The target is bacterial large ribosomal subunit protein bL21: MYAIIKTGGKQYRVEENAIIEIEQLSAGKGDEVRLDVMLLGTDEGVKIGTPLVQGAQVIGKVLDHFRGEKINGFTYKSKKNIQRHFGHRQSLSRVKIEKIEVGK

The starting binder is an antibody Fv: VH: EVQLVESGAEVKKPGSSVKVSCKASGGSFRDSTISWVRQAPGQGLEWMGRITLISDFRRYAQKFQGRVTITADESTSTAYMELSSLRSEDTAVYYCARRLYSDSGPIQIYWGQGTTVTVSS VL: QSALTQPASVSGSLGQSVTISCTGTSSDVEELDDVSWYQQHPGKAPNLMIYDDDRASGVSNRFSGSKSGNTASLTISGLQAEDEADYYCSSYTSDGDDVFGGGTKLTVL

Predicted starting complex, target first:
Amino acid sequence: MYAIIKTGGKQYRVEENAIIEIEQLSAGKGDEVRLDVMLLGTDEGVKIGTPLVQGAQVIGKVLDHFRGEKINGFTYKSKKNIQRHFGHRQSLSRVKIEKIEVGK
Amino acid sequence: EVQLVESGAEVKKPGSSVKVSCKASGGSFRDSTISWVRQAPGQGLEWMGRITLISDFRRYAQKFQGRVTITADESTSTAYMELSSLRSEDTAVYYCARRLYSDSGPIQIYWGQGTTVTVSS
Amino acid sequence: QSALTQPASVSGSLGQSVTISCTGTSSDVEELDDVSWYQQHPGKAPNLMIYDDDRASGVSNRFSGSKSGNTASLTISGLQAEDEADYYCSSYTSDGDDVFGGGTKLTVL
Repeated sequence: MYAIIKTGGKQYRVEENAIIEIEQLSAGKGDEVRLDVMLLGTDEGVKIGTPLVQGAQVIGKVLDHFRGEKINGFTYKSKKNIQRHFGHRQSLSRVKIEKIEVGK
Repeated sequence: EVQLVESGAEVKKPGSSVKVSCKASGGSFRDSTISWVRQAPGQGLEWMGRITLISDFRRYAQKFQGRVTITADESTSTAYMELSSLRSEDTAVYYCARRLYSDSGPIQIYWGQGTTVTVSS
Repeated sequence: QSALTQPASVSGSLGQSVTISCTGTSSDVEELDDVSWYQQHPGKAPNLMIYDDDRASGVSNRFSGSKSGNTASLTISGLQAEDEADYYCSSYTSDGDDVFGGGTKLTVL
């Protein structure tokens, strides 16, 4: 069983016990978070949300917050200036997926 | 613009309870985490607990377990901290602090103006 | 005793630099996580100065933060009279609680 969650404007495919790296949450280290479910995938079929799957949620635990790797010198849109963007780092949260709760 | 406005000063008797409010404006209230921090006269900052609004998850400092309750009301964008069984050493300024996510920079942390709670007979 | 140790006071002259340390000293804070620095003037609420190694919006570039091992540092260069205040660090414990250092009174001579 898997879920497609949406957080920070991005979507993630997750399974229970997965560790994901997402846009930084305001939650503190060790806090439980509930993530919105766009889709549930099971061996028996797929539930698609409109936009969210009713009664479903993903329970995660924030493991820590960190900065991503520095962007080393390029974007494909600004190839000429890529070396001038050194030092930018994304703010991220590491989250363990504790449970995928399906509707009753 | 983000603002946090706390309730007014309170004078309480030992053994009673106090409930301080923190009304937030600006940004998404549901996406925030609100901590409560107190400061006794002439002393440092002391963390009491926090609430993560998206999950209604609460965490309390061990020192305050059993005496503190942190809640929130999304419809009014207001967080609350209630401290029971008050004693004289609970005399302090009580701050709320709001942690907000920012796409283009570091997480932002805003503070309320503080609520003075005085516990005396 | 606090799980984060700061010096009780530091001083410096106008135009000089000072560094305020923040050290994890218990098993609960063996590594510093998401260190924040706050400035507090008398009678005022704290203000965020540094989160991790980024300055908060509107904070002068005279303020910078760094971390090495279990010690974080706040450096203030080009000291000005208005920098005279109390400064607090904070971090998460291993259990996920927030903790504050005991605070450092900065005196500008």

Residues are numbered sequentially along each chain. The site centers on target residues E23 to R34, a loop and its flanking strands. The heavy chain holds target S26 through hydrogen bonds from CDR-H1, lies along target D31 to R34 with CDR-H2, and reaches target E23 and Q24 with CDR-H3. Light-chain aspartates pair with target K29 and R67. All structures and substitution effects here are computed predictions, not measurements.

Problem: Briefly, what is predicted for binding when heavy-chain R50Y and S55Y, in CDR-H2, are combined with light-chain Y92T, in CDR-L3?

Solution: They greatly impair predicted binding. Originally, heavy-chain R50 forms a salt bridge with target D31, heavy-chain S55 hydrogen-bonds to the target E32 backbone, and light-chain Y92 rests against target G28 and K29. The variant cannot be placed reliably on the target, and this result alone singles out no substitution. The starting sequence remains the working design.

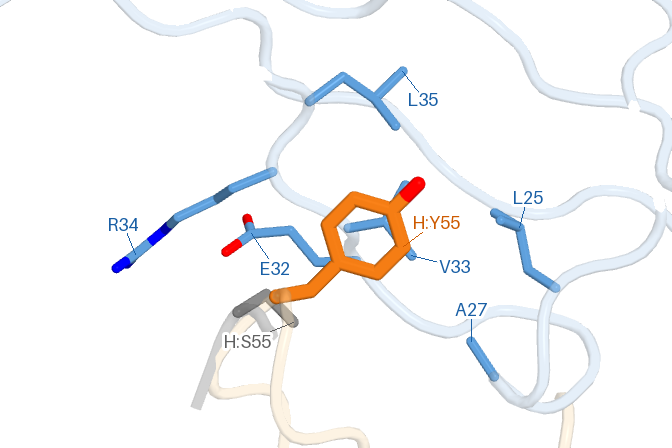
Heavy-chain S55Y is overlaid on the earlier pose near target E32, V33 and R34, with the old side chain gray, the new one orange and target residues blue. The close-ups each come from a single predicted structure, whose polar contacts are dashed; the text follows the consensus of the predictions, so the two can differ.

Problem: Is the heavy-chain T52V variant, in CDR-H2, worth pursuing for binding?

Solution: Yes, it is predicted to bind better. Threonine touches target A27 and hydrogen-bonds to target D31, whereas the similarly sized valine packs against both. Nonpolar contact apparently suits this spot better than a hydroxyl. T52V enters the working design.

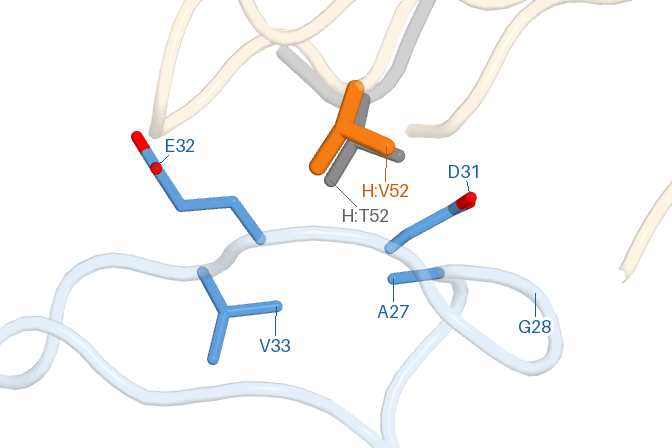
Heavy-chain T52V is shown beside target A27 and D31.

Problem: Is heavy-chain S55N, in CDR-H2, tolerated without loss of affinity?

Solution: No, predicted affinity drops sharply. Serine bonds to the target E32 backbone while fitting against target E32 and V33. Asparagine is also polar, yet gives no dependable binding arrangement, perhaps because it is too large. Serine stays.

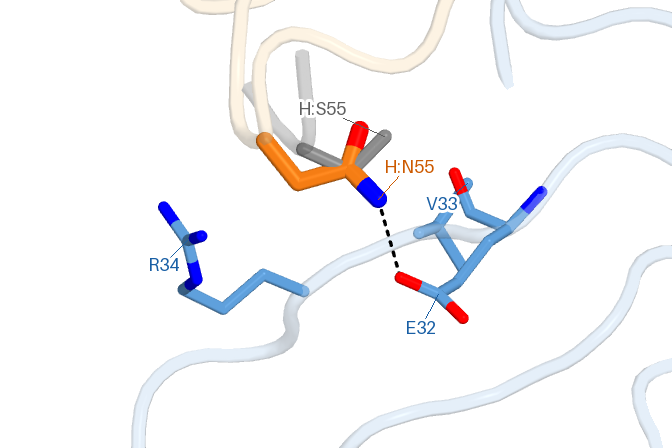
Heavy-chain S55N is shown with target E32, V33 and R34.

Problem: If heavy-chain S55R were made, would binding to the target suffer?

Solution: Yes, binding is expected to suffer badly. Arginine could in principle pair with the acidic target D31 or E32, but the modelled complex becomes uncertain. A long side chain probably cannot copy serine's close approach to the target backbone, and the substitution is dropped.

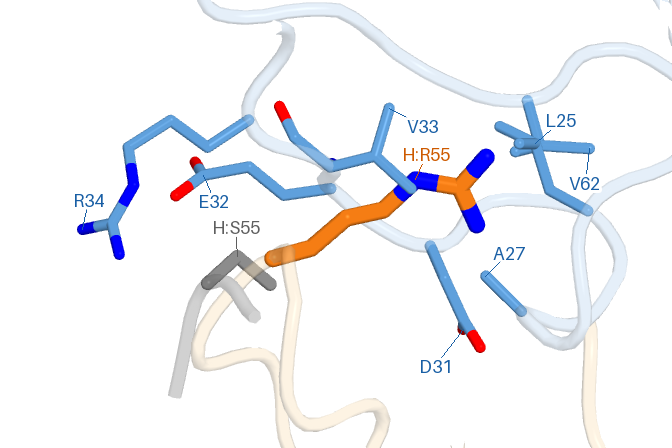
Heavy-chain S55R is overlaid on the earlier pose near target D31 to R34.

Problem: What does light-chain D34T, in CDR-L1, do to the strength of the complex?

Solution: Nothing notable is predicted. Aspartate lies against target H65, while threonine makes no lasting contact, suggesting that this interaction contributes little. The working design keeps aspartate.

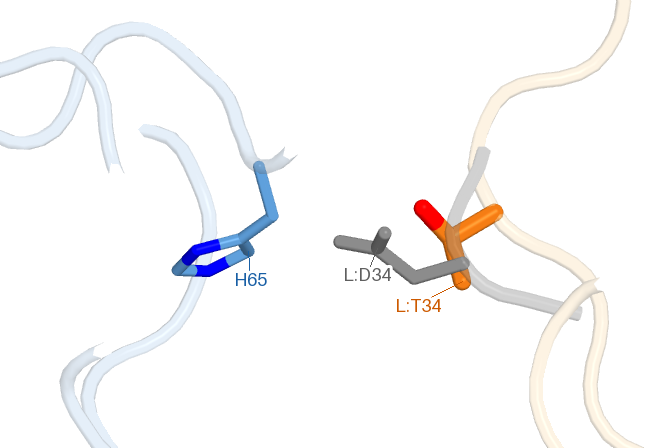
Light-chain D34T is shown with target H65.

Problem: Is heavy-chain S55Y alone predicted to strengthen or weaken binding?

Solution: It is predicted to weaken it greatly and is not kept. With a ring replacing the serine that fits against target E32 and V33, no convincing complex emerges, again suggesting crowding. This substitution could account for the earlier triple variant's decline, though that does not show its companions to be harmless.

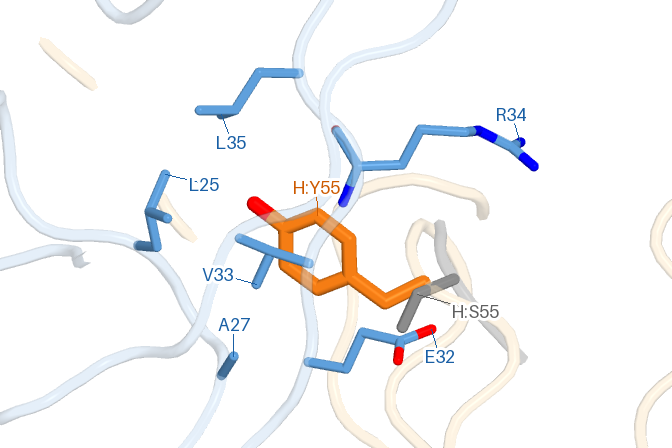
Heavy-chain S55Y is overlaid on the earlier pose near target E32 to L35.

Problem: Briefly, how does heavy-chain R50E, in CDR-H2, affect binding?

Solution: It severely impairs predicted binding. Arginine pairs with target D31 and hydrogen-bonds to the target K29 backbone. The variant's placement is too uncertain to assign contacts, but reversing the charge plausibly turns attraction to target D31 into repulsion. Arginine stays.

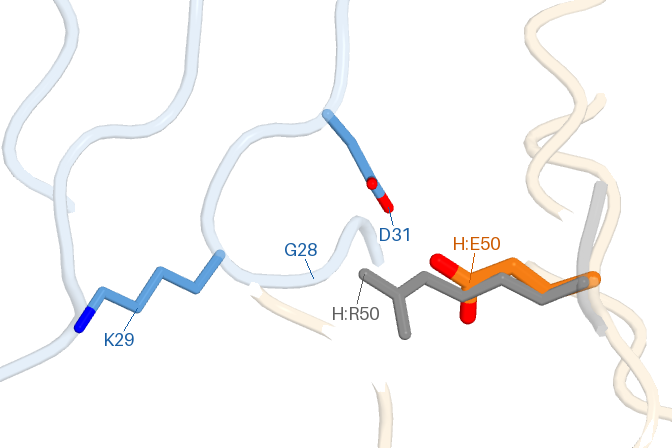
Heavy-chain R50E is overlaid on the earlier pose near target G28, K29 and D31.

Problem: Is the heavy-chain S32Y variant, in CDR-H1, worth pursuing for binding?

Solution: No, it is predicted to bind worse. Both side chains only graze target S26, and the variant loses a hydrogen bond from heavy-chain R99 to that residue's backbone. The ring may disturb neighboring CDR-H3 without adding useful contact. Serine is retained.

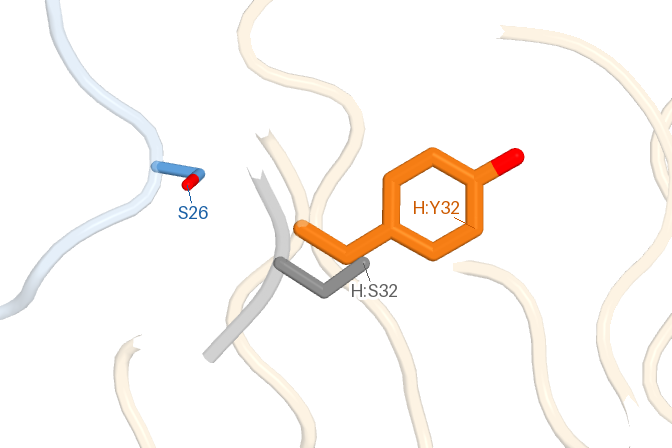
Heavy-chain S32Y is shown with target S26.

Problem: Is light-chain G96Y, in CDR-L3, tolerated without loss of affinity?

Solution: No, predicted affinity falls. Glycine scarcely reaches target K29, while tyrosine packs against target K29 and G30. However, light-chain D34 loses contact with target H65, and light-chain Y51 loses its hydrogen bond to target Q24. The added bulk may shift the light chain, costing more than it gains. Glycine stays.

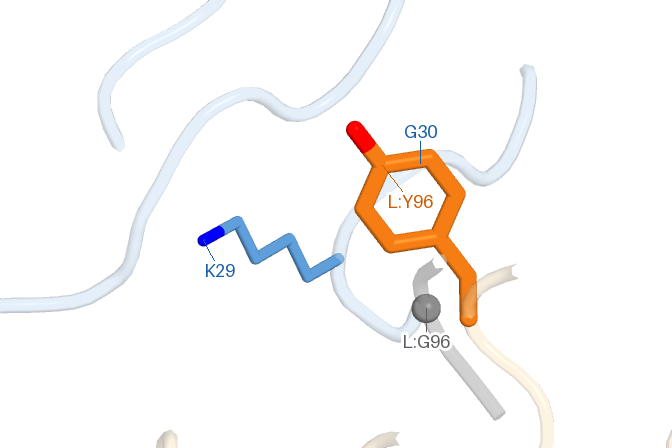
Light-chain G96Y is shown beside target K29 and G30.

Problem: If heavy-chain Y101K were made in CDR-H3, would binding suffer?

Solution: No, predicted binding would improve greatly. In the working design, tyrosine rests against target Q24. Lysine keeps that contact, packs against target E23 and forms a salt bridge with it. The complementary charge probably explains the gain, and Y101K is carried forward.

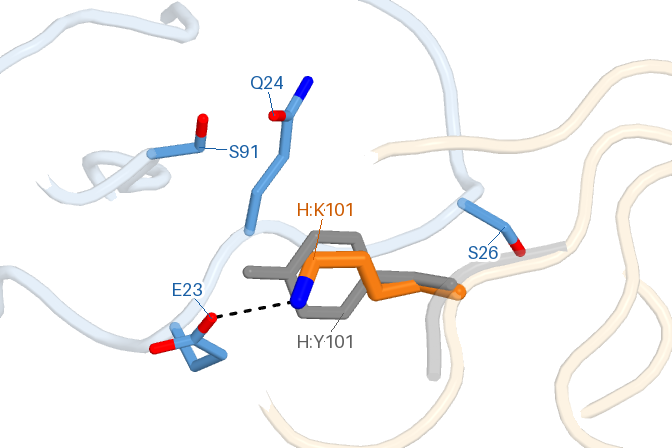
Heavy-chain Y101K is shown with target E23 and Q24.

Problem: What does light-chain D53S, in CDR-L2, do to the strength of the complex?

Solution: Its computed strength hardly changes. Aspartate forms a salt bridge with target R67, whereas serine has no consistent partner. Light-chain D52 and D54 also pair with that arginine, which may make one bridge dispensable. The working design is unchanged.

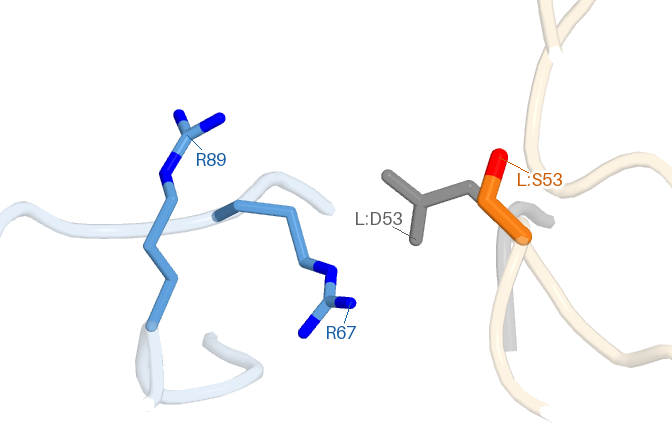
Light-chain D53S is shown with target R67 and R89.

Problem: Is a variant combining heavy-chain R99K and I107M, in CDR-H3, with light-chain Y92E, in CDR-L3, predicted to strengthen or weaken binding?

Solution: It is predicted to strengthen it. Heavy-chain K99 touches target S26 as arginine does. Heavy-chain M107 keeps isoleucine's contact with target Q24 and also reaches target S26. Light-chain E92 preserves tyrosine's packing against target G28 and K29 and adds a hydrogen bond to the latter's backbone. Either new contact could help, but no substitution can be credited separately. All three join the working design.

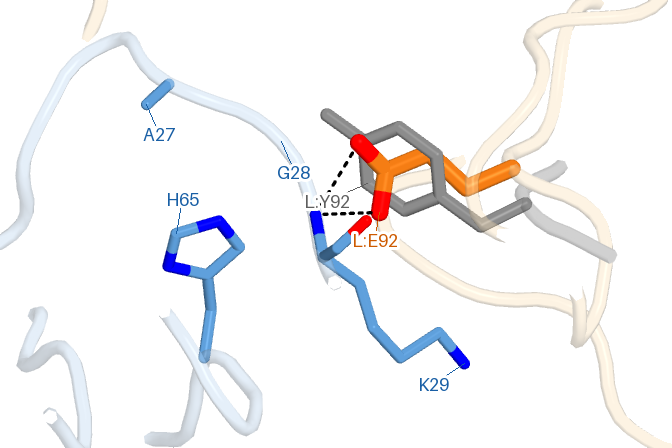
Light-chain Y92E is shown with target G28 and K29.

Problem: Briefly, what does reverting with heavy-chain V52T mean for binding?

Solution: It impairs predicted binding. Threonine still touches target A27 but trades packing against target D31 for a hydrogen bond, and heavy-chain R59 loses its salt bridge to that aspartate. Elsewhere, heavy-chain R50 gains a bond to the target K29 backbone, heavy-chain D103 touches target G8, and a close approach of like charges between heavy-chain R30 and target R34 disappears. These changes apparently do not compensate, so valine stays.

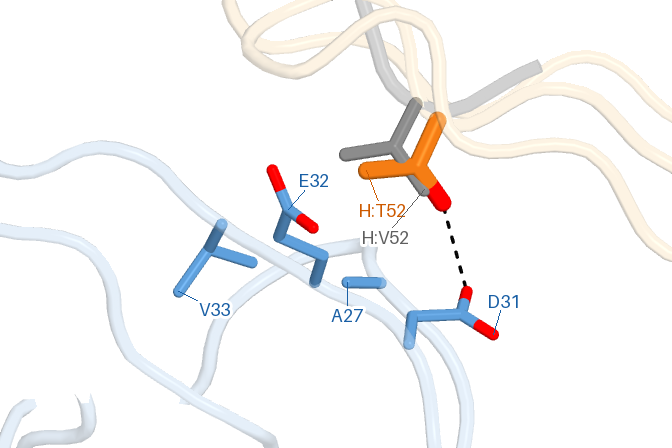
Heavy-chain V52T is shown beside target A27 and D31.

Problem: Is the heavy-chain K101R variant worth pursuing for binding?

Solution: Not for binding, which is predicted to stay about the same. Arginine keeps the salt bridge to target E23 and packs there instead of against target Q24. Meanwhile, target R34 loses its contacts with heavy-chain I54 and its proximity to heavy-chain R30, but meets heavy-chain S55. Positive charge seems to matter more than exact shape at heavy-chain position 101. Lysine is retained.

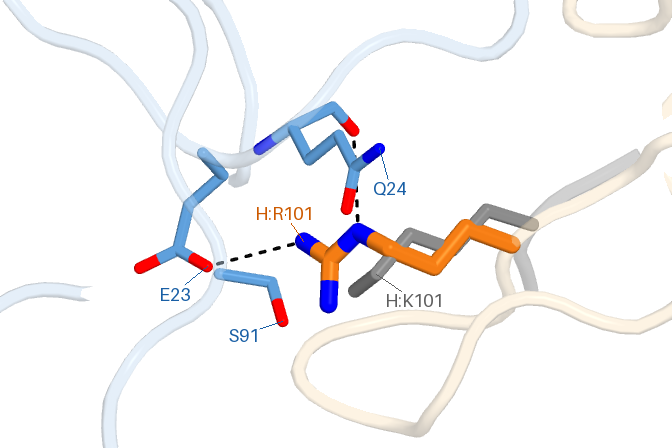
Heavy-chain K101R is shown with target E23 and Q24.

Problem: Is light-chain D33E, in CDR-L1, tolerated without loss of affinity?

Solution: Yes, with predicted affinity essentially unchanged. Either acid pairs with target K29, whose flexibility may accommodate the extra length. Target R34 loses both a backbone hydrogen bond with heavy-chain I54 and its like-charge encounter with heavy-chain R30, changes that may offset each other. Aspartate stays.

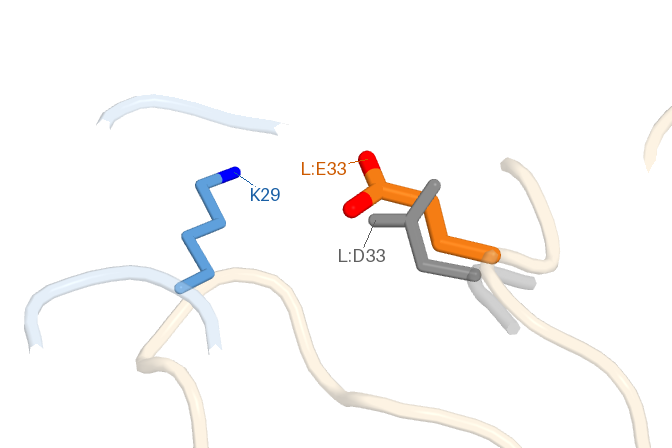
Light-chain D33E is shown with target K29.

The best design overall carries heavy-chain T52V, R99K, Y101K and I107M with light-chain Y92E. Its interface is modelled with confidence, and it is predicted to bind far better than the starting antibody.

Its sequence is: VH: EVQLVESGAEVKKPGSSVKVSCKASGGSFRDSTISWVRQAPGQGLEWMGRIVLISDFRRYAQKFQGRVTITADESTSTAYMELSSLRSEDTAVYYCARKLKSDSGPMQIYWGQGTTVTVSS VL: QSALTQPASVSGSLGQSVTISCTGTSSDVEELDDVSWYQQHPGKAPNLMIYDDDRASGVSNRFSGSKSGNTASLTISGLQAEDEADYYCSSETSDGDDVFGGGTKLTVL

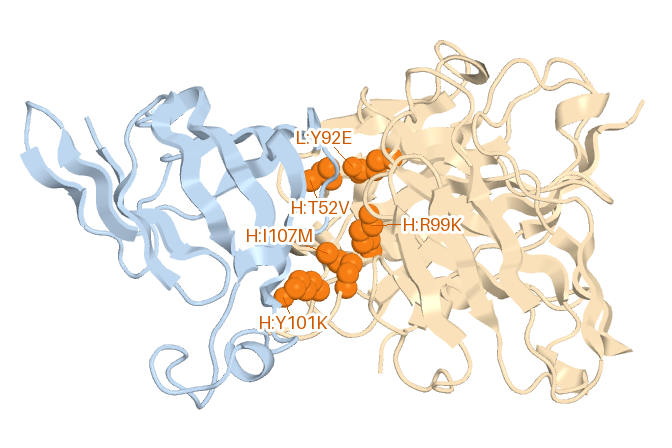
The whole final complex is shown with the target pale blue, the binder pale orange and side chains that differ from the start as orange spheres.

The predictions favor positive charge facing the target's acids: lysine or arginine at heavy-chain 101 for target E23, and arginine at heavy-chain 50 for target D31, which heavy-chain R59 also engages. They prefer valine to threonine at heavy-chain 52, and a small serine at heavy-chain 55 against the target backbone. Around the target's Q24 to K29 stretch, heavy-chain K99 and M107 and light-chain E92 are favored as a set, while heavy-chain D31 and T33, untested by substitution, supply hydrogen bonds to target S26. The light-chain acids allow more freedom, with glutamate tolerated at 33, threonine at 34 and serine at 53.

The predictions disfavor larger residues at heavy-chain 55, charge reversal at heavy-chain 50, and tyrosine at heavy-chain 32 or light-chain 96, where added bulk comes with lost contacts elsewhere.